The starting design was a 77-residue helical minibinder directed against the mitochondrial redox protein FMP46 from Naumovozyma.

Target sequence: MSLFRTIQKNPRTISLFCDSIENNKSCSSILQFLKADTSNKFNVELVSTFPTLDQLKYIYGINPIVSSIQVNHINGILKLKSFDPLFGSSLHKCVKSGVWNPNVSLWVDWEKKCIGNDLKSIQDLFKINL

Starting binder sequence: SAAAREAFLRYLAKGALSRFLRPQGRGDRAGIRRLMRDFAELVRSPDDLRIIRRTIEEETGDRDFAERFIALLEAAL

The predicted pose of the binder on its target:
Amino acid sequence: MSLFRTIQKNPRTISLFCDSIENNKSCSSILQFLKADTSNKFNVELVSTFPTLDQLKYIYGINPIVSSIQVNHINGILKLKSFDPLFGSSLHKCVKSGVWNPNVSLWVDWEKKCIGNDLKSIQDLFKINL
Amino acid sequence: SAAAREAFLRYLAKGALSRFLRPQGRGDRAGIRRLMRDFAELVRSPDDLRIIRRTIEEETGDRDFAERFIALLEAAL
């Protein structure tokens, strides 16, 4: 399938980085909201692994405050080598090590270049979406 | 037309960027190679590569990343 047709079939993706859908109410509420939305066309991807260094740099560049709320010690982490075992590791383990904040969740709209930590922020994105 | 091709390449570059950055896991090198091969099939000239590079740099604010992206695309030509 050509790249052009691939993009047309899945033109927008929202990723929800979540340590536990069962134990994190922020994750479950955001997922329910996204699954219930029929007014916009997008794919939802639930992600249980820590971002790669490239992803984290991109996310941080969008909003450093949101990124820092979710990822403890983010400025030190951004200086790590791309092959560090942290990148792509289990978010459950990242919560245990204190790197990943279990009291919020991180949603990323890759095409709109927006991120947030909670239900309110994703609801606000959809209210201003044209 | 040249303007239409530039708009097409910018559209492709943004879509490819999203797929490069999406959470595919640390070990999804085969997926990245397939992405680059599929994109490379649509590249016809050095001018195309310049348009793609510029688009990636504008979208990310990261010149080093844009150069790595283009190097992967060039390797797939």

All structures and outcomes described here were computed, and no affinity was measured.

Helix 1 of the binder made most of the contacts. Its F8, Y11, L12 and R19 lay along the target's N-terminal helix, which presented L3, F4, T6 and I7. Its S18, L21, R22 and P23 gathered around target W110, with L21 also reaching D54, Q55 and Y58. From the other binder helices, D38 and F39 touched target L3, E59 paired with K113, T60 rested on Y58, and F65 and R68 met D54.

## Variant 1: S18→A/L42→E

Binder S18 lay against target W110 and E111 and hydrogen-bonded to E111, while L42 in helix 2 only grazed L3. By prediction, this variant may well bind more tightly than the starting design, and it became the running best. A18 kept both packing partners without the hydrogen bond, and E42 lightly touched target S2. Alanine favors helices and may suit the neighboring tryptophan, but neither change was tested alone.

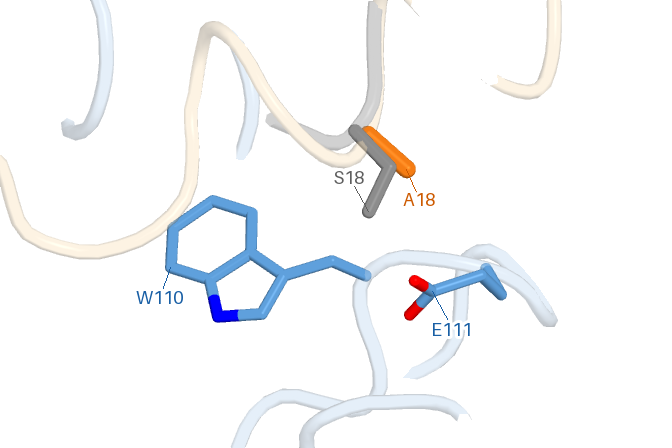
S18→A beside target W110 and E111, with the old side chain gray, the new one orange and target residues blue. Dashes in these pictures mark polar contacts in a single prediction; the text goes by what most predictions agree on, which may be fewer bonds.

## Variant 2: L21→V/E58→R

Binder L21 packed against target D54, Y58 and W110, with a backbone hydrogen bond to Q55. E58 in helix 3 just brushed K113. The predicted effect on binding was strongly detrimental. V21 kept its other contacts but no longer reached D54, and R58 found no stable partner. Either the shorter side chain or the charge reversal near a lysine could have been responsible.

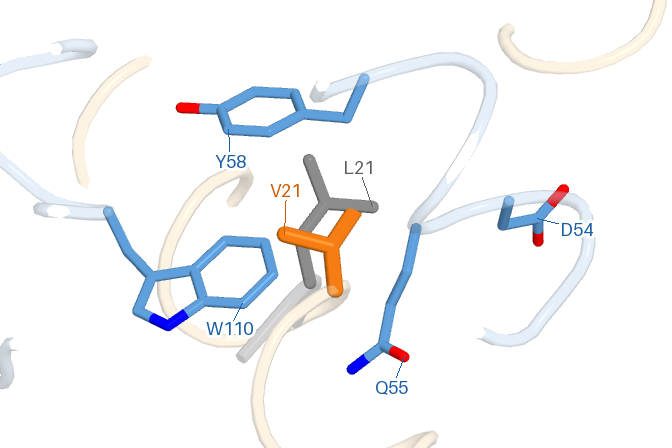
L21→V among target D54, Q55, Y58 and W110.

## Variant 3: Y11→S/R68→Y

Binder Y11 covered target F4 and I7, and R68 in helix 4 formed a salt bridge with D54. The variant's predicted affinity decreased sharply. The binder could not be placed reliably on the target. Losing hydrophobic cover at one site and a charge pair at another may both have contributed.

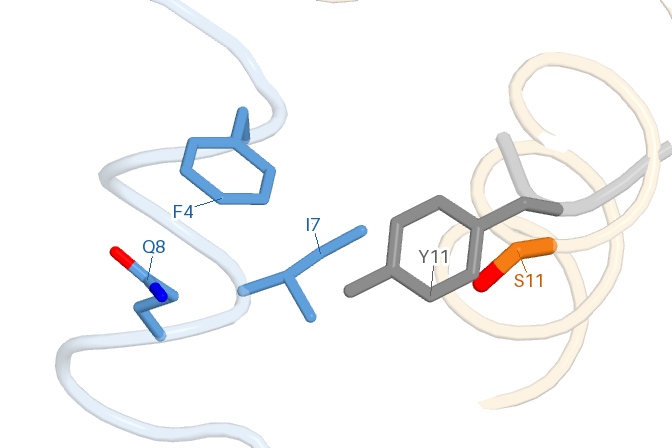
Y11→S near target F4, I7 and Q8.

## Variant 4: F20→Y

Binder F20, in helix 1, had no lasting contact with the target. F20→Y was predicted to be highly detrimental relative to the running best. The added hydroxyl hydrogen-bonded to target D54, and binder L21 gained contact with Q55 while T60 left Y58. These contacts did not readily explain the loss, although a hydroxyl may have disturbed the binder's own packing.

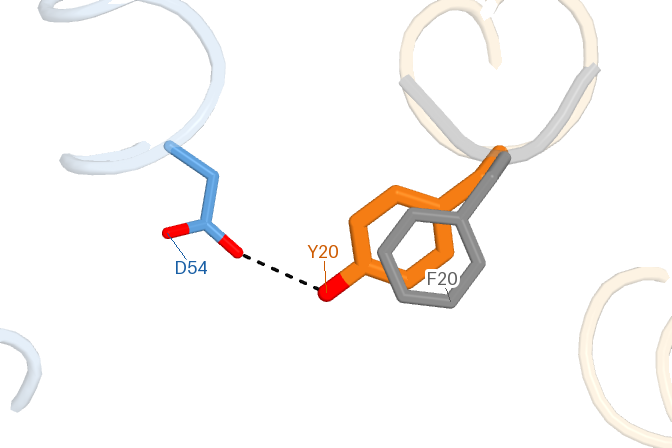
F20→Y beside target D54.

## Variant 5: F39→Y/E59→K

Binder F39 in helix 2 rested on target L3. E59 in helix 3 held K113 through a salt bridge and a backbone hydrogen bond. The computed effect was very unfavorable for binding, and no dependable binding arrangement emerged. Lysine would face a like charge at K113, and tyrosine would bring a polar group toward L3, so either change could have hurt.

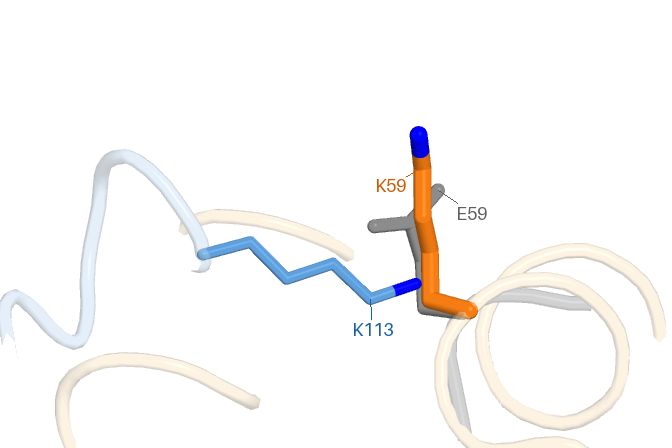
E59→K near target K113, with the variant laid onto the earlier design's pose.

## Variant 6: R19→S

Binder R19 stretched over target T6 and I7 and hydrogen-bonded to the backbone of T6. Taken alone, R19→S may well weaken binding, according to the prediction. S19 made no persistent contact. Arginine offers a long aliphatic stem for packing and a polar tip for hydrogen bonding, and serine was probably too short to replace either.

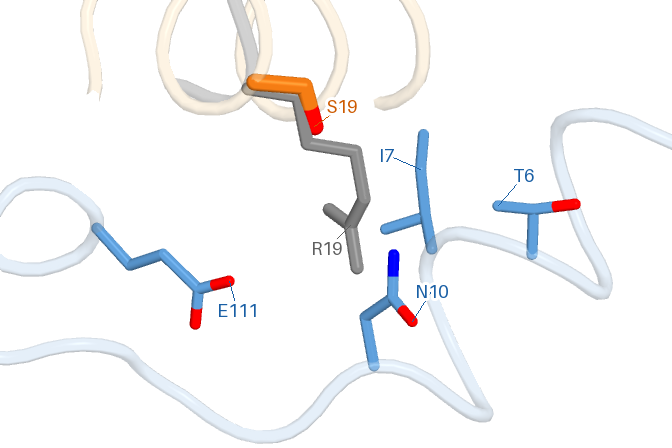
R19→S near target T6, I7, N10 and E111.

## Variant 7: L21→V

Binder L21, set among target D54, Q55, Y58 and W110, was now changed by itself. The modelled effect on binding was severely detrimental. V21 again lost D54, and binder R68 came close to the like-charged target K57. This change was therefore sufficient for a large loss without E58→R. Valine is shorter than leucine and branches next to the backbone, so it probably filled the site poorly and suited the helix less well.

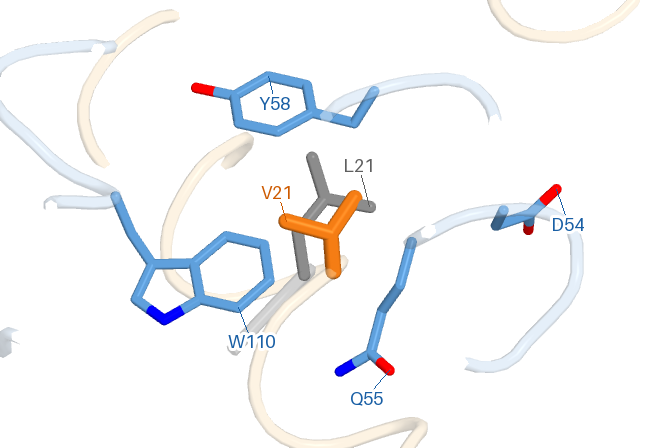
L21→V with target D54, Q55, Y58 and W110.

## Variant 8: R29→P

Binder R29, in helix 2, had no regular partner on the target. The variant's predicted affinity was roughly maintained, and the change was not carried forward. P29 also stayed clear of the target, while binder D62 approached the like-charged target D54. Proline was probably tolerated because it lay off the interface and near the start of a helix, where it disrupts little.

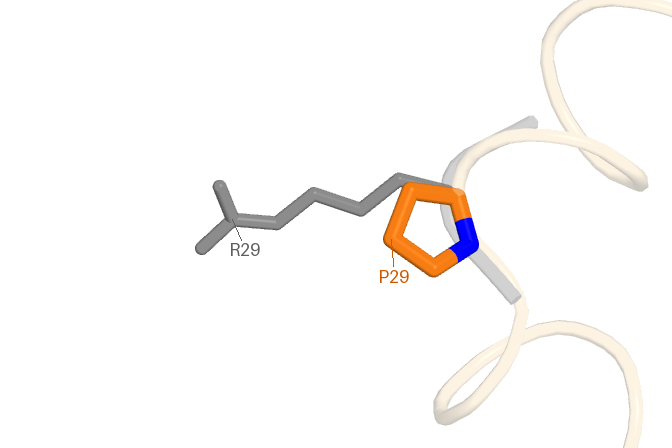
R29→P, with no target residue close enough to be drawn.

## Variant 9: F65→W

Binder F65 in helix 4 leaned on target D54. Relative to the running best, F65→W was expected to be detrimental to binding. W65 kept the packing and added a hydrogen bond to D54. The contacts alone did not account for the decline, but the larger, partly polar ring may have fitted less well than phenylalanine.

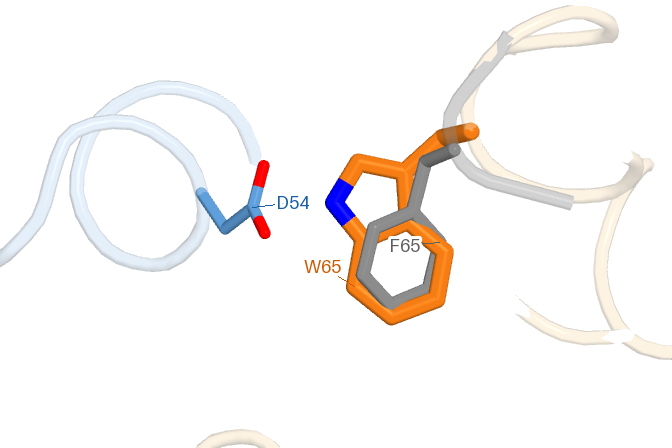
F65→W against target D54.

## Variant 10: A18→S/F65→H

Binder A18 packed against target W110 and E111, and F65 against D54. The pair of changes was computed to be markedly unfavorable for binding. S18 recovered its hydrogen bond to E111 but lost its packing. H65 touched D54, K57 and Y58 and hydrogen-bonded to the D54 backbone, while binder E59 lost its salt bridge to K113. The new polar contacts apparently did not repay what was given up.

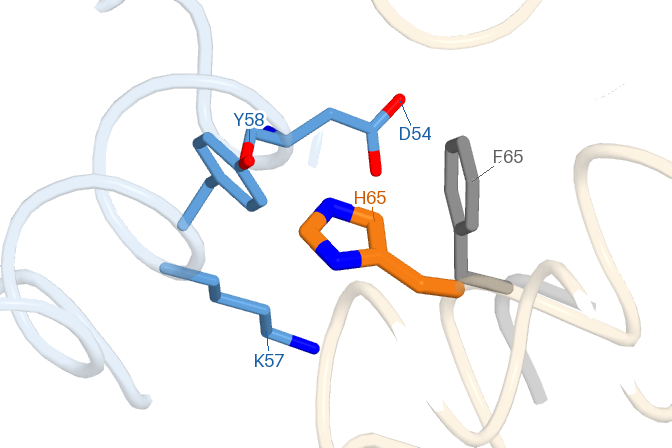
F65→H beside target D54, K57 and Y58.

## Variant 11: L35→H/E58→P

Binder L35 in helix 2 and E58 in helix 3 made only glancing contact with target L3 and K113, respectively. By prediction, this variant may well bind far less tightly than the running best. H35 grazed N10 and P58 still brushed K113, but binder Y11 and L12 came off target F4, and T60 off Y58. Such distant losses suggested a distorted binder, plausibly from proline within a helix or histidine replacing a hydrophobic residue.

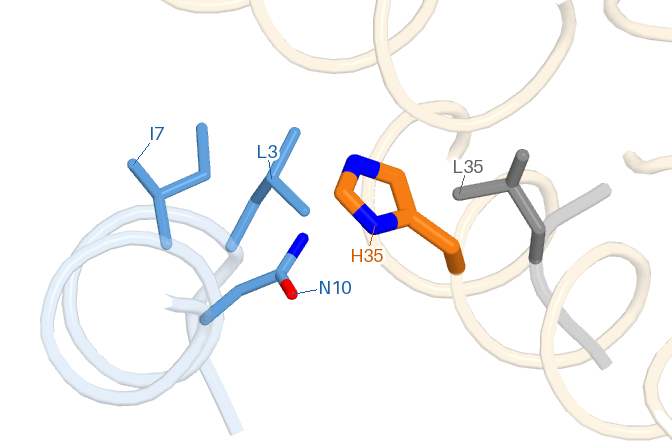
L35→H near target L3, I7 and N10.

## Variant 12: Y11→A/F65→Y

Binder Y11 lay over target F4 and I7, and F65 contacted D54. The predicted effect on binding was strongly detrimental. A11 no longer engaged the target, whereas Y65 still packed on D54 and binder L35 settled against L3. Removing the ring at position 11 was the more visible loss, but the hydroxyl added at 65 could also have mattered.

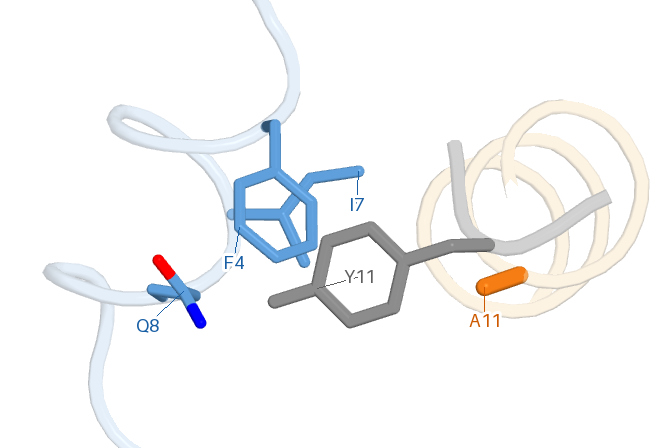
Y11→A near target F4, I7 and Q8.

## Variant 13: Y11→I/L21→T

These changes replaced binder Y11, on target F4 and I7, and L21, against D54, Y58 and W110. The variant's computed affinity fell steeply, and its position on the target was uncertain. Both new residues branch next to the backbone, which may have strained helix 1. Threonine also shares the short shape of valine, so the result said little about isoleucine at 11.

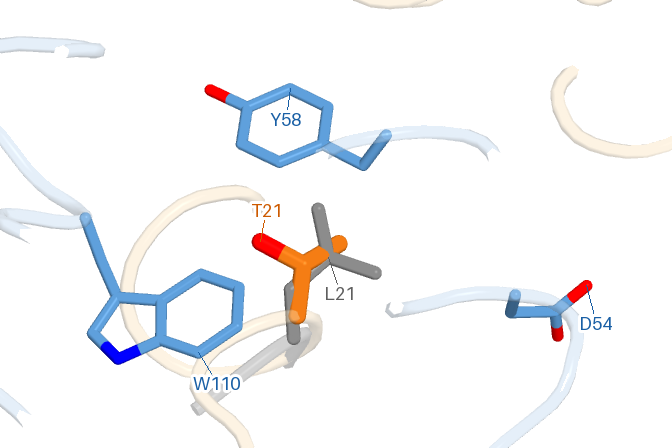
L21→T near target D54, Y58 and W110, with the variant laid onto the earlier design's pose.

## Variant 14: L21→D

Binder L21 sat between the rings of target Y58 and W110 and the side chain of D54. L21→D was predicted to be highly detrimental to binding, and the complex had no well-defined arrangement. Aspartate would remove hydrophobic packing and place a negative charge beside D54, a likely double penalty.

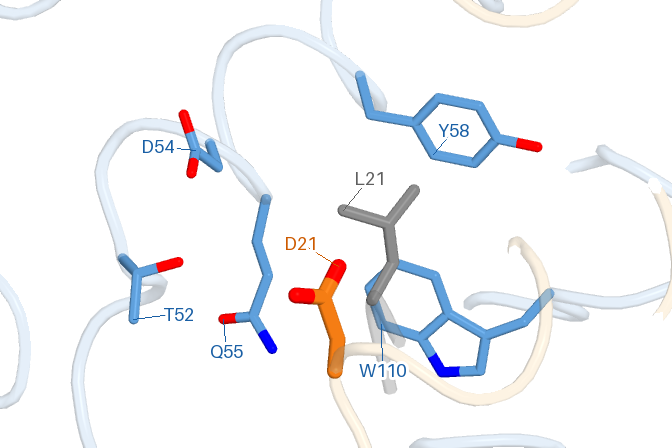
L21→D near target T52, D54, Q55, Y58 and W110, with the variant laid onto the earlier design's pose.

## Variant 15: L12→M/F65→H

Binder L12 packed against target L3 and F4, and F65 against D54. The modelled effect was very unfavorable for binding. Both replacements kept their partners, while binder R19 gained a hydrogen bond to the target's N10 backbone and L35 reached L3. The contacts offered no clear explanation. F65→H had now appeared in two poor variants, though never alone.

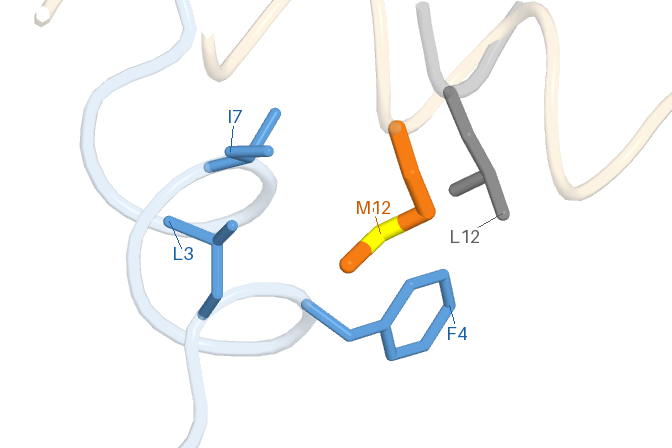
L12→M against target L3, F4 and I7.

## Variant 16: R19→L/Q24→Y

Binder R19 packed on target T6 and I7 and bonded to the T6 backbone, while Q24 skimmed T52 and Q55. The prediction was that this variant may well bind much less tightly than the running best. L19 touched N10 instead, Y24 held no stable contact, and binder A18 lost W110. Like serine, leucine may have lacked arginine's reach and polar tip, although the share due to Q24→Y was unknown.

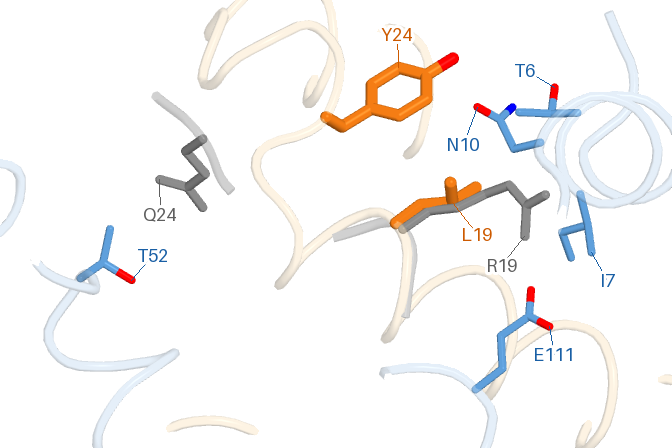
R19→L/Q24→Y near target T6, I7, N10, T52 and E111.

## Variant 17: L21→T/R26→Y

Binder L21 occupied the site lined by target D54, Y58 and W110, and R26 formed a salt bridge with E45. The computed effect on binding was severely detrimental, and no trustworthy placement of the binder was found. The loss was consistent with a need for leucine's bulk at 21, possibly compounded by removal of the charge pair.

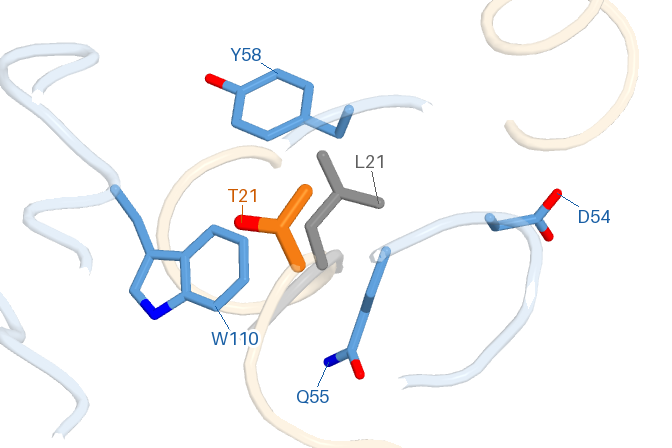
L21→T near target D54, Q55, Y58 and W110.

## Variant 18: G15→I

Binder G15 in helix 1 made only faint contact with target I7. The variant's predicted affinity increased, and it became the running best. I15 packed against I7 and E111. Binder R19, R26 and D38 gained hydrogen bonds to the target backbone at N10, F87 and M1, respectively, while Y11 left I7 and T60 left Y58. Isoleucine probably filled a gap left by glycine, and may also have steadied the helix.

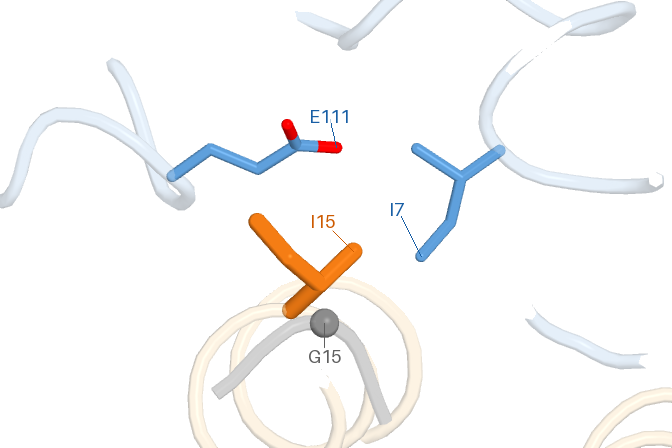
G15→I beside target I7 and E111.

## Variant 19: P23→L/I70→M

In the running best, binder P23 in helix 1 only brushed target Q55, and I70 in helix 4 had no lasting target contact. The pair was predicted to be highly beneficial for binding and was carried forward. Neither new residue engaged the target steadily. However, binder L21 gained packing on Q55, R22 on E45, and Q24 a hydrogen bond to T52, while R26 lost its bond to F87. The benefit thus appeared indirect. Removing proline may have relaxed the end of helix 1, or methionine may have adjusted the binder's core.

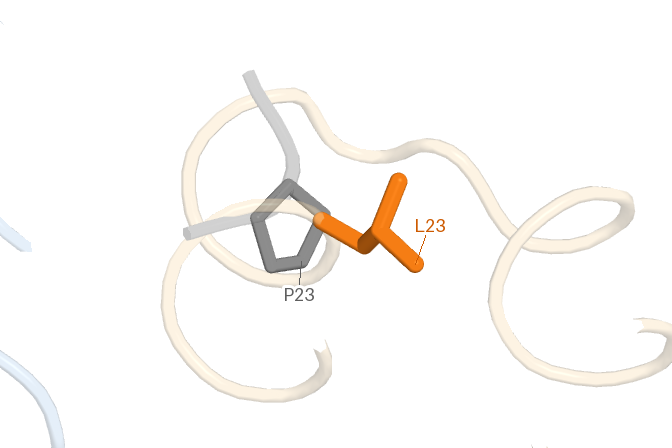
P23→L, with no target residue near enough to be drawn.

## The final design

Variant 19 was the best overall. It carried G15→I/S18→A/P23→L/L42→E/I70→M, had a confidently modelled interface, and was predicted to bind far better than the starting design.

Final binder sequence: SAAAREAFLRYLAKIALARFLRLQGRGDRAGIRRLMRDFAEEVRSPDDLRIIRRTIEEETGDRDFAERFMALLEAAL

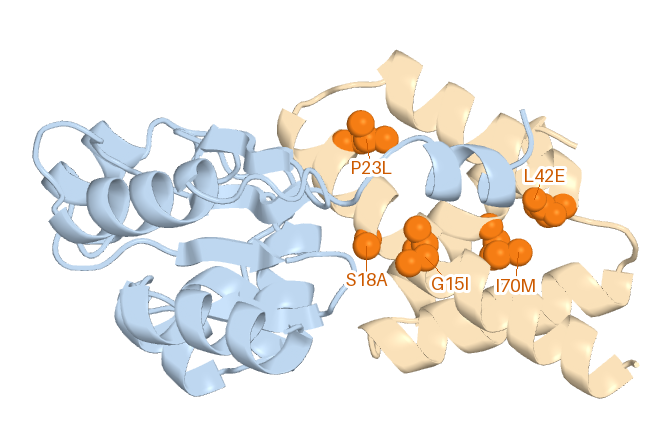
The final complex, with the target pale blue, the binder pale orange and side chains that differ from the start as orange spheres.

## What the predictions favored

The predictions favored hydrophobic cover for the target's L3, F4 and I7, supplied by binder F8, Y11, L12, I15 and F39. Of these, isoleucine at 15 was a gain shown in isolation. Around target W110 and Y58, the best design used a small alanine at 18 and a leucine at 21, and every shorter or more polar replacement of that leucine accompanied a large predicted loss. Position 19 suited arginine, which in the final model packed on I7, bonded to the N10 backbone and paired with E111. Phenylalanine was preferred at 20 and 65.

Polar contacts surrounded this packing. Binder R22 and R26 paired with target E45, R68 with D54, E59 with K113 and D62 with K57. Binder Q24 bonded to T52 and D54, and D38, E41 and E42 engaged the target's N-terminus. These were features of the final model, and none was tested singly.

The predictions argued against shortening residues 19 and 21, placing an acid at 21, or trading phenylalanine for a more polar ring merely to gain a hydrogen bond to D54. More tentatively, because the changes came in pairs, they discouraged removing the ring at 11, breaking salt bridges and introducing proline within helix 3.